User: A lone tryptophan sits in the helical site this nanobody is designed against, on the flagellar protein FliJ from Fusibacter.

Target: MRLDQEEKLKNDLARRVQKRQAILDKMERLKEDLETYSGWVQEGLINGRRMDYREIDQGKKYYRKHIQDLKHALRQAEAEIEHAKAILIEAMKERKVMEKLKENDFQNYIEAFNIADAKVIEEIVNYKNNKKDGDE

Starting nanobody: EVQLVESGGGLVQPGGSLRLSCAASDYTFSTYSMGWYRQAPGKGREFVAAIMRFGVTLYADSVKGRFTISRDNSKNTVYLQMNSLRAEDTAVYYCAALRTGGGAKFYWGQGTQVTVSS

Co-folded model of the target and the binder:
């Protein structure tokens, strides 16, 4: 069960990392599109063409706003990754602690068995020694 | 290299409408910004309209309000809806494609004739 829980947490983390990557990919595509938009504007102006500067400003604002929105989403996605990492790390630590406790419990059992076994052997030895002396 | 094929040109009366289409041969069509230019006899090439990958549009002042550029990435096609046509819109219209800014090469179609005459 704890290993199954760890696997679920690892899968959850992977999904969150994929979400972060999708945001980064979209940001890059938007930045490339803004660069291309600027190229079309420059080409349109070079040949003395009349261009509506309000429309150009609105187009640039569209890109800036959406890129800024994605920056906010990226920060949220990164926070979710850090939270998911912390949960997974704690689950791994708990498993390792339980594994060490089970090992310690086994060693304690063996030590108790060895002590009890030694006492039984001691009683047998003492009985034989006492019987031998008594026979005498 | 992308190949562009325009269609939809023709003869139309002033005040009429035409819809131009430009089909692209490149399966990566969605990575291109697309546009239209026009050239009247004896004149230089004139920017008409462009549409970016994310749908942002840009129009020359002379066609704003009358022309609408759009794209359908599932059909690898860009359109130019031309309304309220005037004699000065008479030209060969060229489809253009541009991938990635900053020195990216423009690709051109062969052109389609639009004639606005009584």
């Amino acid at each position: 069960m704890r290993l199954d829980q760890e696997e679920k947490l690892k899968n959850d983390l992977a999904r969150r990392v994929q979400k972060r990557q999708a945001i980064l990919d979209k940001m890059e595509r938007l930045k490339e599109d803004l660069e291309t938009y600027s190229g079309w504007v420059q080409e349109g102006l070079i040949n003395g063409r009349r261009m509506d500067y309000r429309e150009i400003d609105q187009g640039k604002k569209y890109y800036r706003k959406h890129i800024q929105d994605l920056k906010h989403a990226l920060r949220q996605a990164e926070a979710e990754i850090e939270h998911a990492k912390a949960i997974l790390i704690e689950a791994m630590k708990e498993r390792k602690v339980m594994e060490k406790l089970k090992e310690n419990d086994f060693q304690n059992y063996i030590e108790a068995f060895n002590i009890a076994d030694a006492k039984v052997i001691e009683e047998i030895v003492n009985y034989k020694n006492n019987k031998k002396d008594g026979d005498e | 290299e992308v190949q562009l094929v325009e269609s939809g040109g023709g003869l139309v009366q002033p005040g009429g409408s035409l819809r131009l289409s430009c089909a692209a041969s490149d399966y990566t069509f969605s990575t291109y910004s697309m546009g239209w230019y026009r050239q009247a006899p004896g004149k230089g090439r004139e920017f008409v309209a462009a549409i970016m990958r994310f749908g942002v549009t840009l129009y020359a002042d002379s066609v704003k309000g009358r022309f609408t550029i759009s794209r359908d990435n599932s059909k690898n096609t860009v359109y130019l809806q031309m309304n309220s046509l005037r004699a000065e819109d008479t030209a060969v219209y060229y489809c253009a494609a541009l991938r990635t800014g900053g020195g990216a090469k423009f690709y051109w179609g062969q052109g389609t004739q639009v004639t606005v005459s009584s």

How do they meet?

Expert: The binder's CDRs and framework surround that tryptophan, Trp40, while CDR2 also reaches target Leu30, Asp33 and several tyrosines. Numbering is sequential along each chain, not by an antibody scheme. Every structure and binding effect here is a computational judgement rather than a measurement. Each trial mutates the template, the best design so far.

User: Describe the change in predicted affinity from T100S.

Expert: Predicted affinity rises, and the mutation is kept. In CDR3, Thr100 only grazes target Thr36, while the smaller serine brushes Glu32 and Asp33 too. Such faint contacts don't explain the gain.

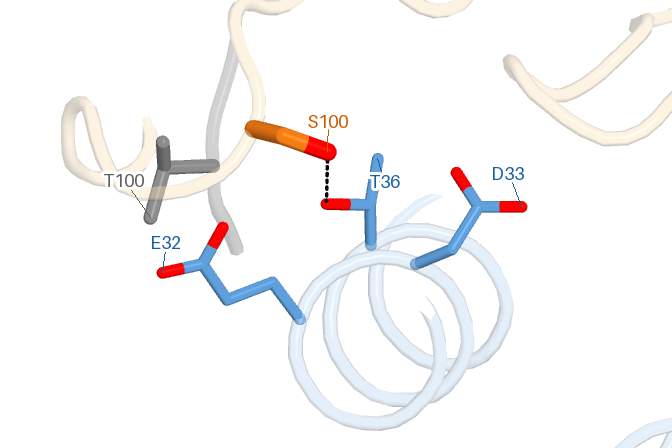
T100S beside target Glu32, Asp33 and Thr36, with the old side chain gray, the new one orange and target residues blue. These views use one predicted model apiece and draw its polar contacts as dashes; the discussion ignores those that don't recur across predictions.

User: Rate S33G as a modification to binding.

Expert: Beneficial, the prediction says, so it joins the template. CDR1's Ser33 rests against target Trp40 and hydrogen-bonds to it, whereas glycine hardly reaches Trp40 or Thr36. Elsewhere, salt bridges to target Glu32 and Arg49 disappear, and CDR3 gains contacts with Glu35 and Gly39. Removing the side chain may let the loops settle better around the helix.

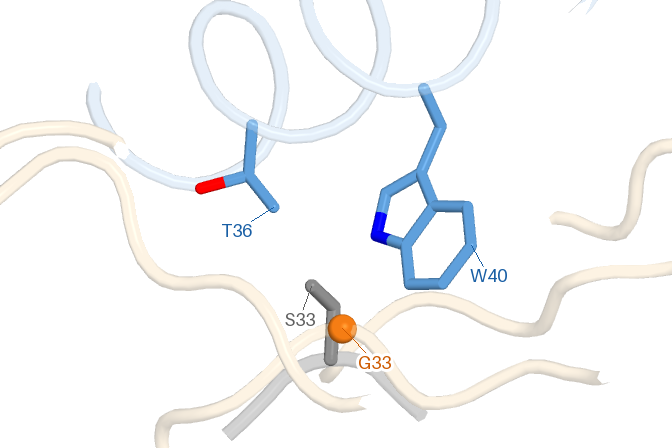
S33G with target Thr36 and Trp40.

User: Report the expected outcome of R53G relative to the template.

Expert: Binding is expected to improve, and the mutation carries forward. CDR2's Arg53 lies against target Arg29, putting positive charges together. Glycine plausibly relieves that repulsion while keeping the backbone hydrogen bond to target Asp33. Binder Glu46 also regains its salt bridge with target Arg49.

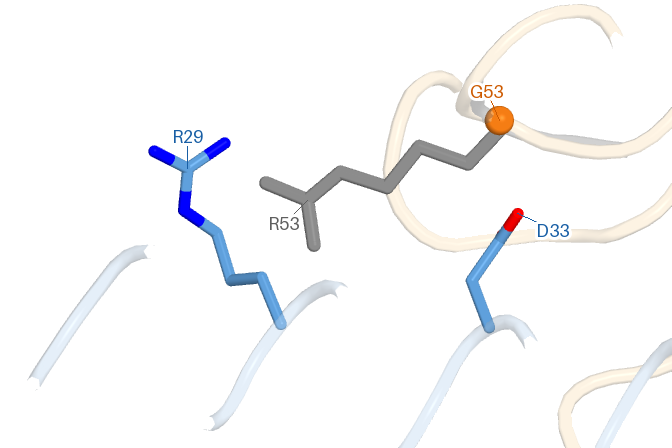
R53G with target Arg29 and Asp33.

User: What does L98Y do to the strength of the complex?

Expert: Nothing notable is predicted, so the template stays. CDR3's Leu98 leans on target Gly39 and Trp40. Tyrosine covers Thr36 and Trp40 instead, and binder Ala96 also meets Trp40, apparently an even trade.

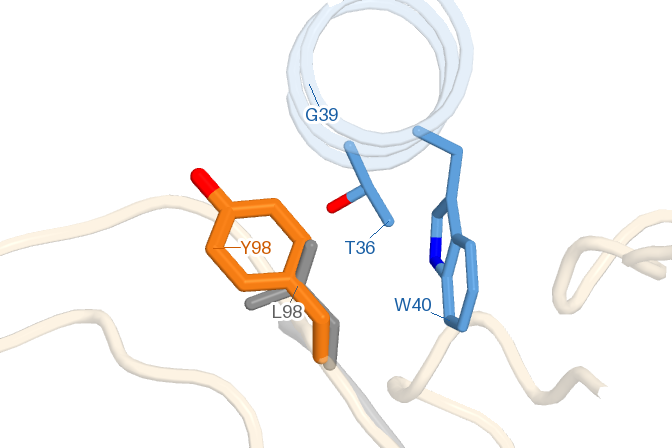
L98Y with target Thr36, Gly39 and Trp40.

User: Tell me what F54H does to affinity.

Expert: It lowers predicted affinity, so Phe54 stays in CDR2. Both rings contact target Arg29, Leu30 and Asp33. Histidine adds a hydrogen bond to Asp33, and binder Arg45 gains a salt bridge with target Glu43, but these seem not to replace a larger, nonpolar ring beside Leu30.

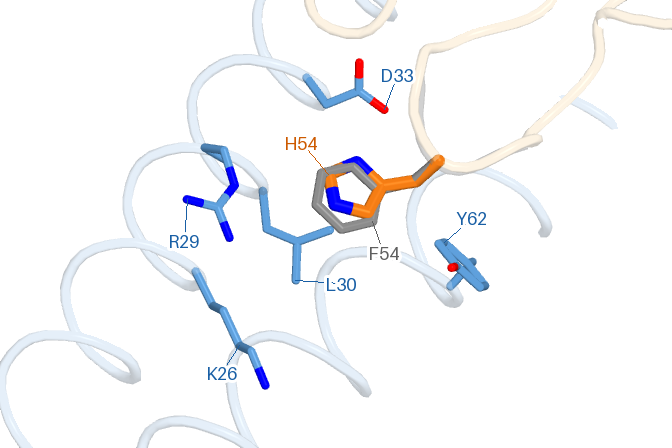
F54H with target Arg29, Leu30 and Asp33.

User: Is binding enhanced by F106R?

Expert: No, predicted binding is essentially unaltered, and the template stands. CDR3's Phe106 lies against target Trp40 and Glu43. Arginine swaps that packing for a salt bridge with Glu43, while binder Tyr37 gains hydrogen bonds to both residues. The polar gains may offset the lost ring.

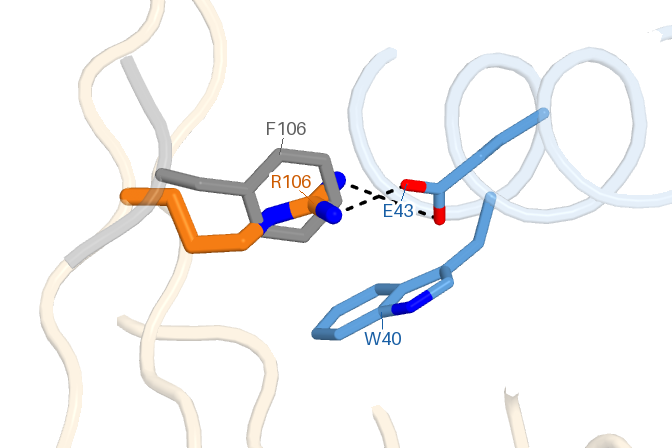
F106R with target Trp40 and Glu43.

User: Describe how predicted affinity changes with G33Y.

Expert: Predicted affinity falls sharply, so glycine stays. Binder Gly33 skims target Thr36 and Trp40, but with tyrosine the nanobody cannot be placed reliably. There is probably no room for a ring here.

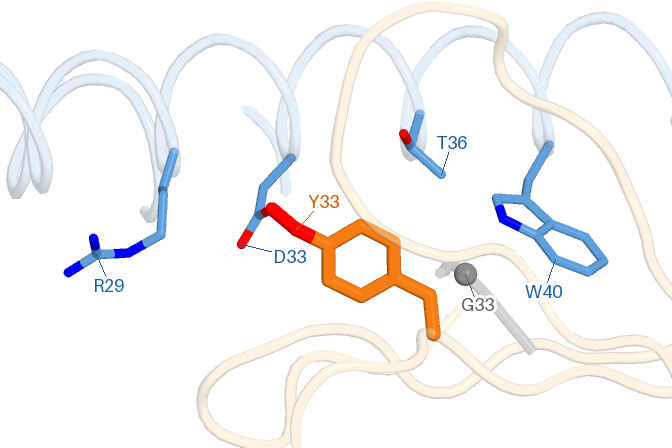
G33Y with target Asp33, Thr36 and Trp40.

User: How would you rate L98G?

Expert: Most likely neutral for predicted binding, and it isn't adopted. Leucine's packing against target Gly39 and Trp40 gives way to a backbone hydrogen bond with Trp40. Since tyrosine is tolerated too, this side chain seems to contribute little.

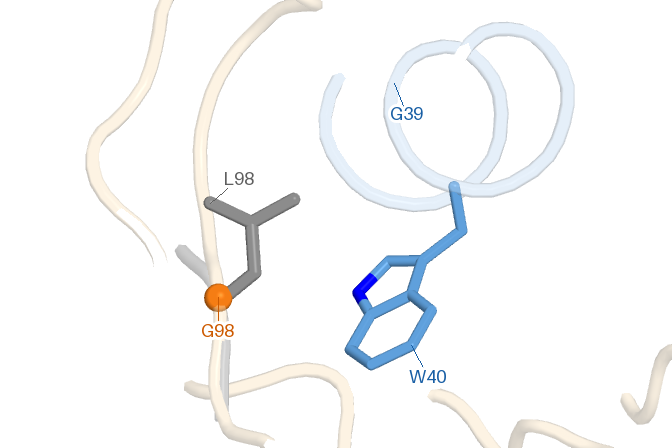
L98G with target Gly39 and Trp40.

User: Report the expected outcome of V56S.

Expert: Binding is expected to be badly impaired, so Val56 remains. This CDR2 valine nestles among target Tyr37, Tyr62 and Tyr63. Serine reaches only Tyr63, albeit with a hydrogen bond, and binder Tyr59 loses its backbone bond to target Glu55. Binder Leu58 picks up target Tyr37, but the aromatic cluster appears to need valine's nonpolar fit.

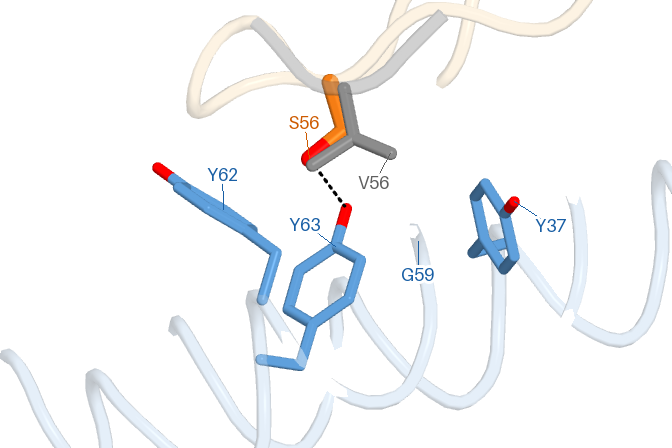
V56S with target Tyr37, Tyr62 and Tyr63.

User: What does Y59A do to the complex?

Expert: Its computed strength stays about the same, and the template is unchanged. CDR2's Tyr59 makes a backbone hydrogen bond to target Glu55, which alanine merely brushes. Neither the ring nor that bond seems essential.

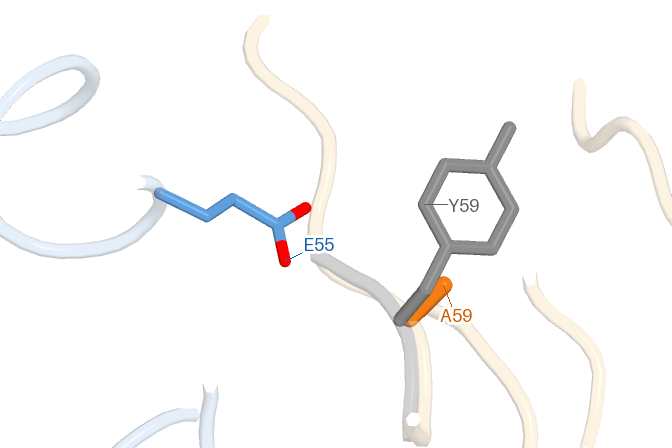
Y59A with target Glu55.

User: Tell me how F54V affects affinity.

Expert: It lowers modelled affinity and is set aside. Valine contacts target Leu30, Asp33 and Tyr63, but gives up phenylalanine's contact with Arg29 and the backbone hydrogen bond to Asp33. Taken with histidine, this suggests that both size and nonpolar character matter.

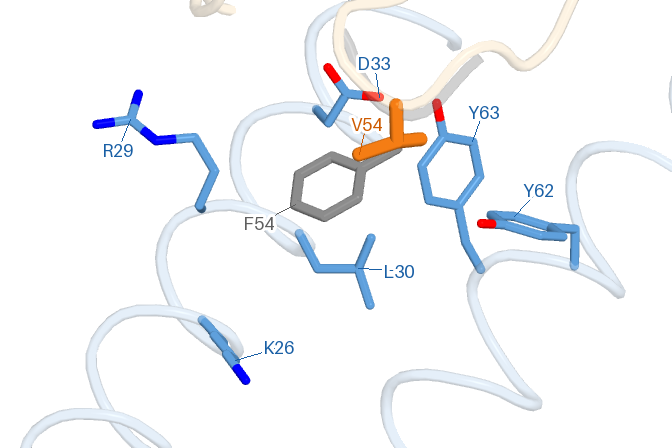
F54V with target Arg29, Leu30, Asp33 and Tyr63.

User: Does V56I enhance binding?

Expert: No, predicted binding is diminished, and valine stays. Isoleucine meets the same target tyrosines, while binder Tyr59 loses its bond to target Glu55. Y59A suggests that loss costs little, so the extra carbon may instead crowd a snug spot.

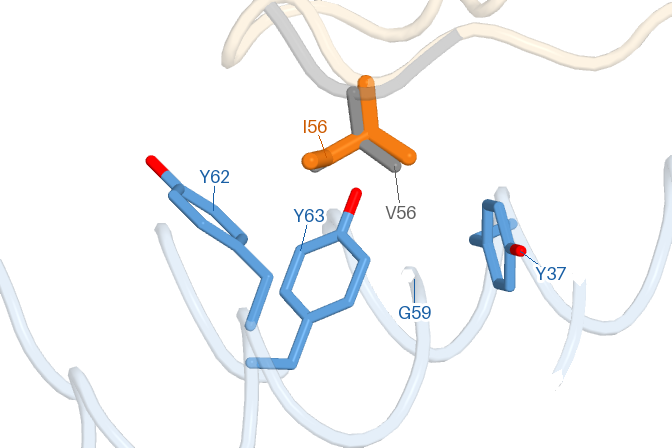
V56I with target Tyr37, Tyr62 and Tyr63.

User: Describe the change in predicted affinity from F106G.

Expert: Predicted affinity falls, so Phe106 is retained. Glycine abandons target Trp40 and Glu43 and finds no lasting contact. Unlike arginine, it apparently offers nothing in exchange for the ring.

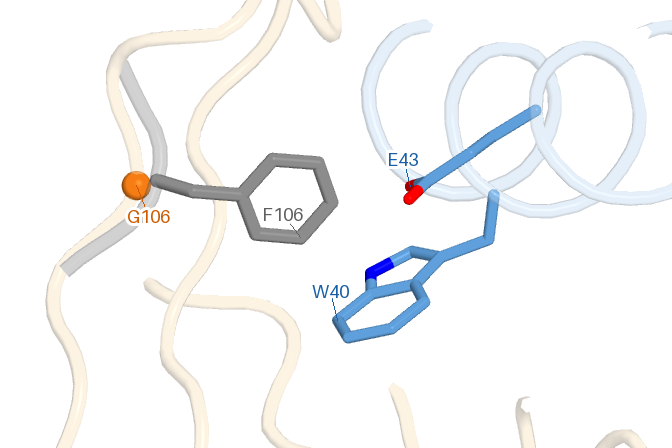
F106G with target Trp40 and Glu43.

User: Rate M52N as a modification.

Expert: Very harmful, by prediction, and it isn't kept. CDR2's Met52 stretches across target Thr36, Tyr37 and Trp40. With asparagine, no dependable binding arrangement emerges. A short polar amide presumably cannot replace a flexible, nonpolar chain against those rings.

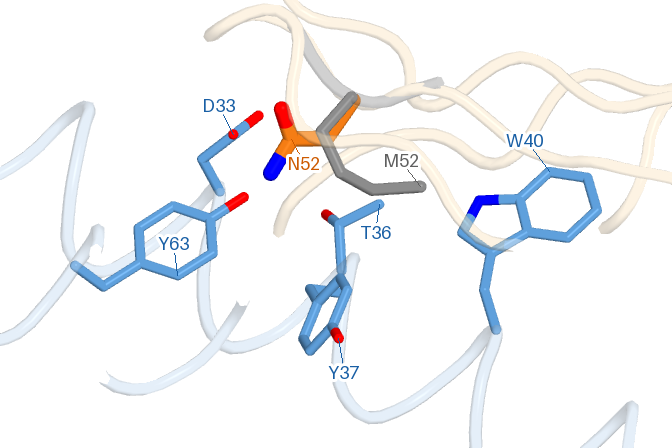
M52N, laid onto the template's pose, with target Thr36, Tyr37 and Trp40.

User: Report the expected outcome of L58W.

Expert: Binding is expected to be impaired, so Leu58 stays in CDR2. Leucine touches target Trp40, Val41 and Met51, and tryptophan loses Val41. Despite new contacts elsewhere with target Thr36 and Glu43, binder Glu46 and Phe47 part from target Arg49 and Gly44 respectively. The bulky ring may push the framework away.

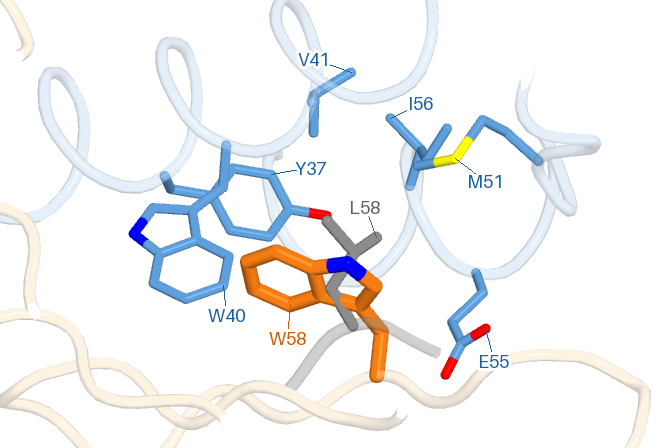
L58W with target Trp40, Val41 and Met51.

User: What does G33P do to the strength of the complex?

Expert: It is predicted to weaken it greatly, so Gly33 remains. Proline presses on target Thr36 and Trp40, which glycine only skims, and the framework loses its hold on Arg49 and Gly44. As with serine and tyrosine, added bulk here seems unwelcome, and proline's rigid backbone may add strain.

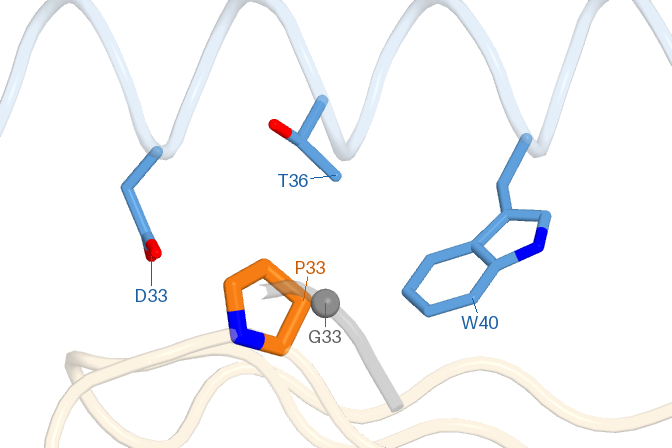
G33P with target Asp33, Thr36 and Trp40.

User: Which design comes out best overall?

Expert: S33G+R53G+T100S, which has a confidently modelled interface and is predicted to bind far better than the starting nanobody.

Final nanobody: EVQLVESGGGLVQPGGSLRLSCAASDYTFSTYGMGWYRQAPGKGREFVAAIMGFGVTLYADSVKGRFTISRDNSKNTVYLQMNSLRAEDTAVYYCAALRSGGGAKFYWGQGTQVTVSS

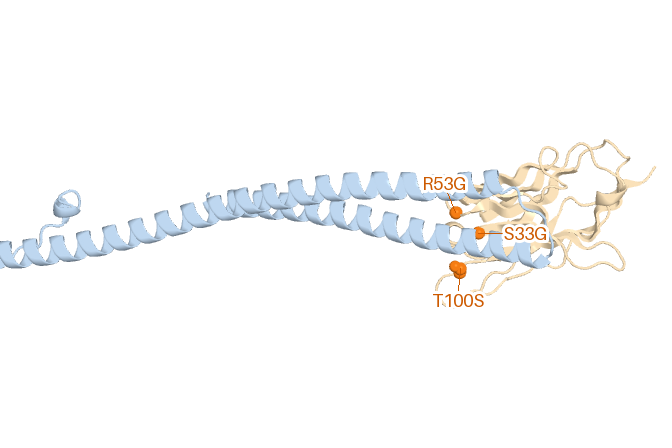
The whole final complex, with the target pale blue, the binder pale orange and the side chains changed by S33G+R53G+T100S as orange spheres.

User: What does this target want from a binder?

Expert: The predictions favor a close, largely nonpolar fit around target Trp40, with CDR2 carrying much of the interface. That means flexible Met52 across the helix, large nonpolar Phe54 beside target Arg29 and Leu30, compact Val56 among the tyrosines, and medium-sized Leu58 against target Val41 and Met51. Framework Tyr37 and Phe47 also enclose Trp40, while binder Glu46 and Lys64 form salt bridges, though no trial tests these residues.

They also favor glycine at binder positions 33 and 53, and serine over threonine at 100. Position 106 does best with a side chain that reaches the target, through either packing or a salt bridge, whereas 59 and 98 tolerate the replacements tried. They argue against bulk at 33, positive charge facing target Arg29, polar replacements at 52, 54 or 56, shrinking 54, and enlarging 56 or 58.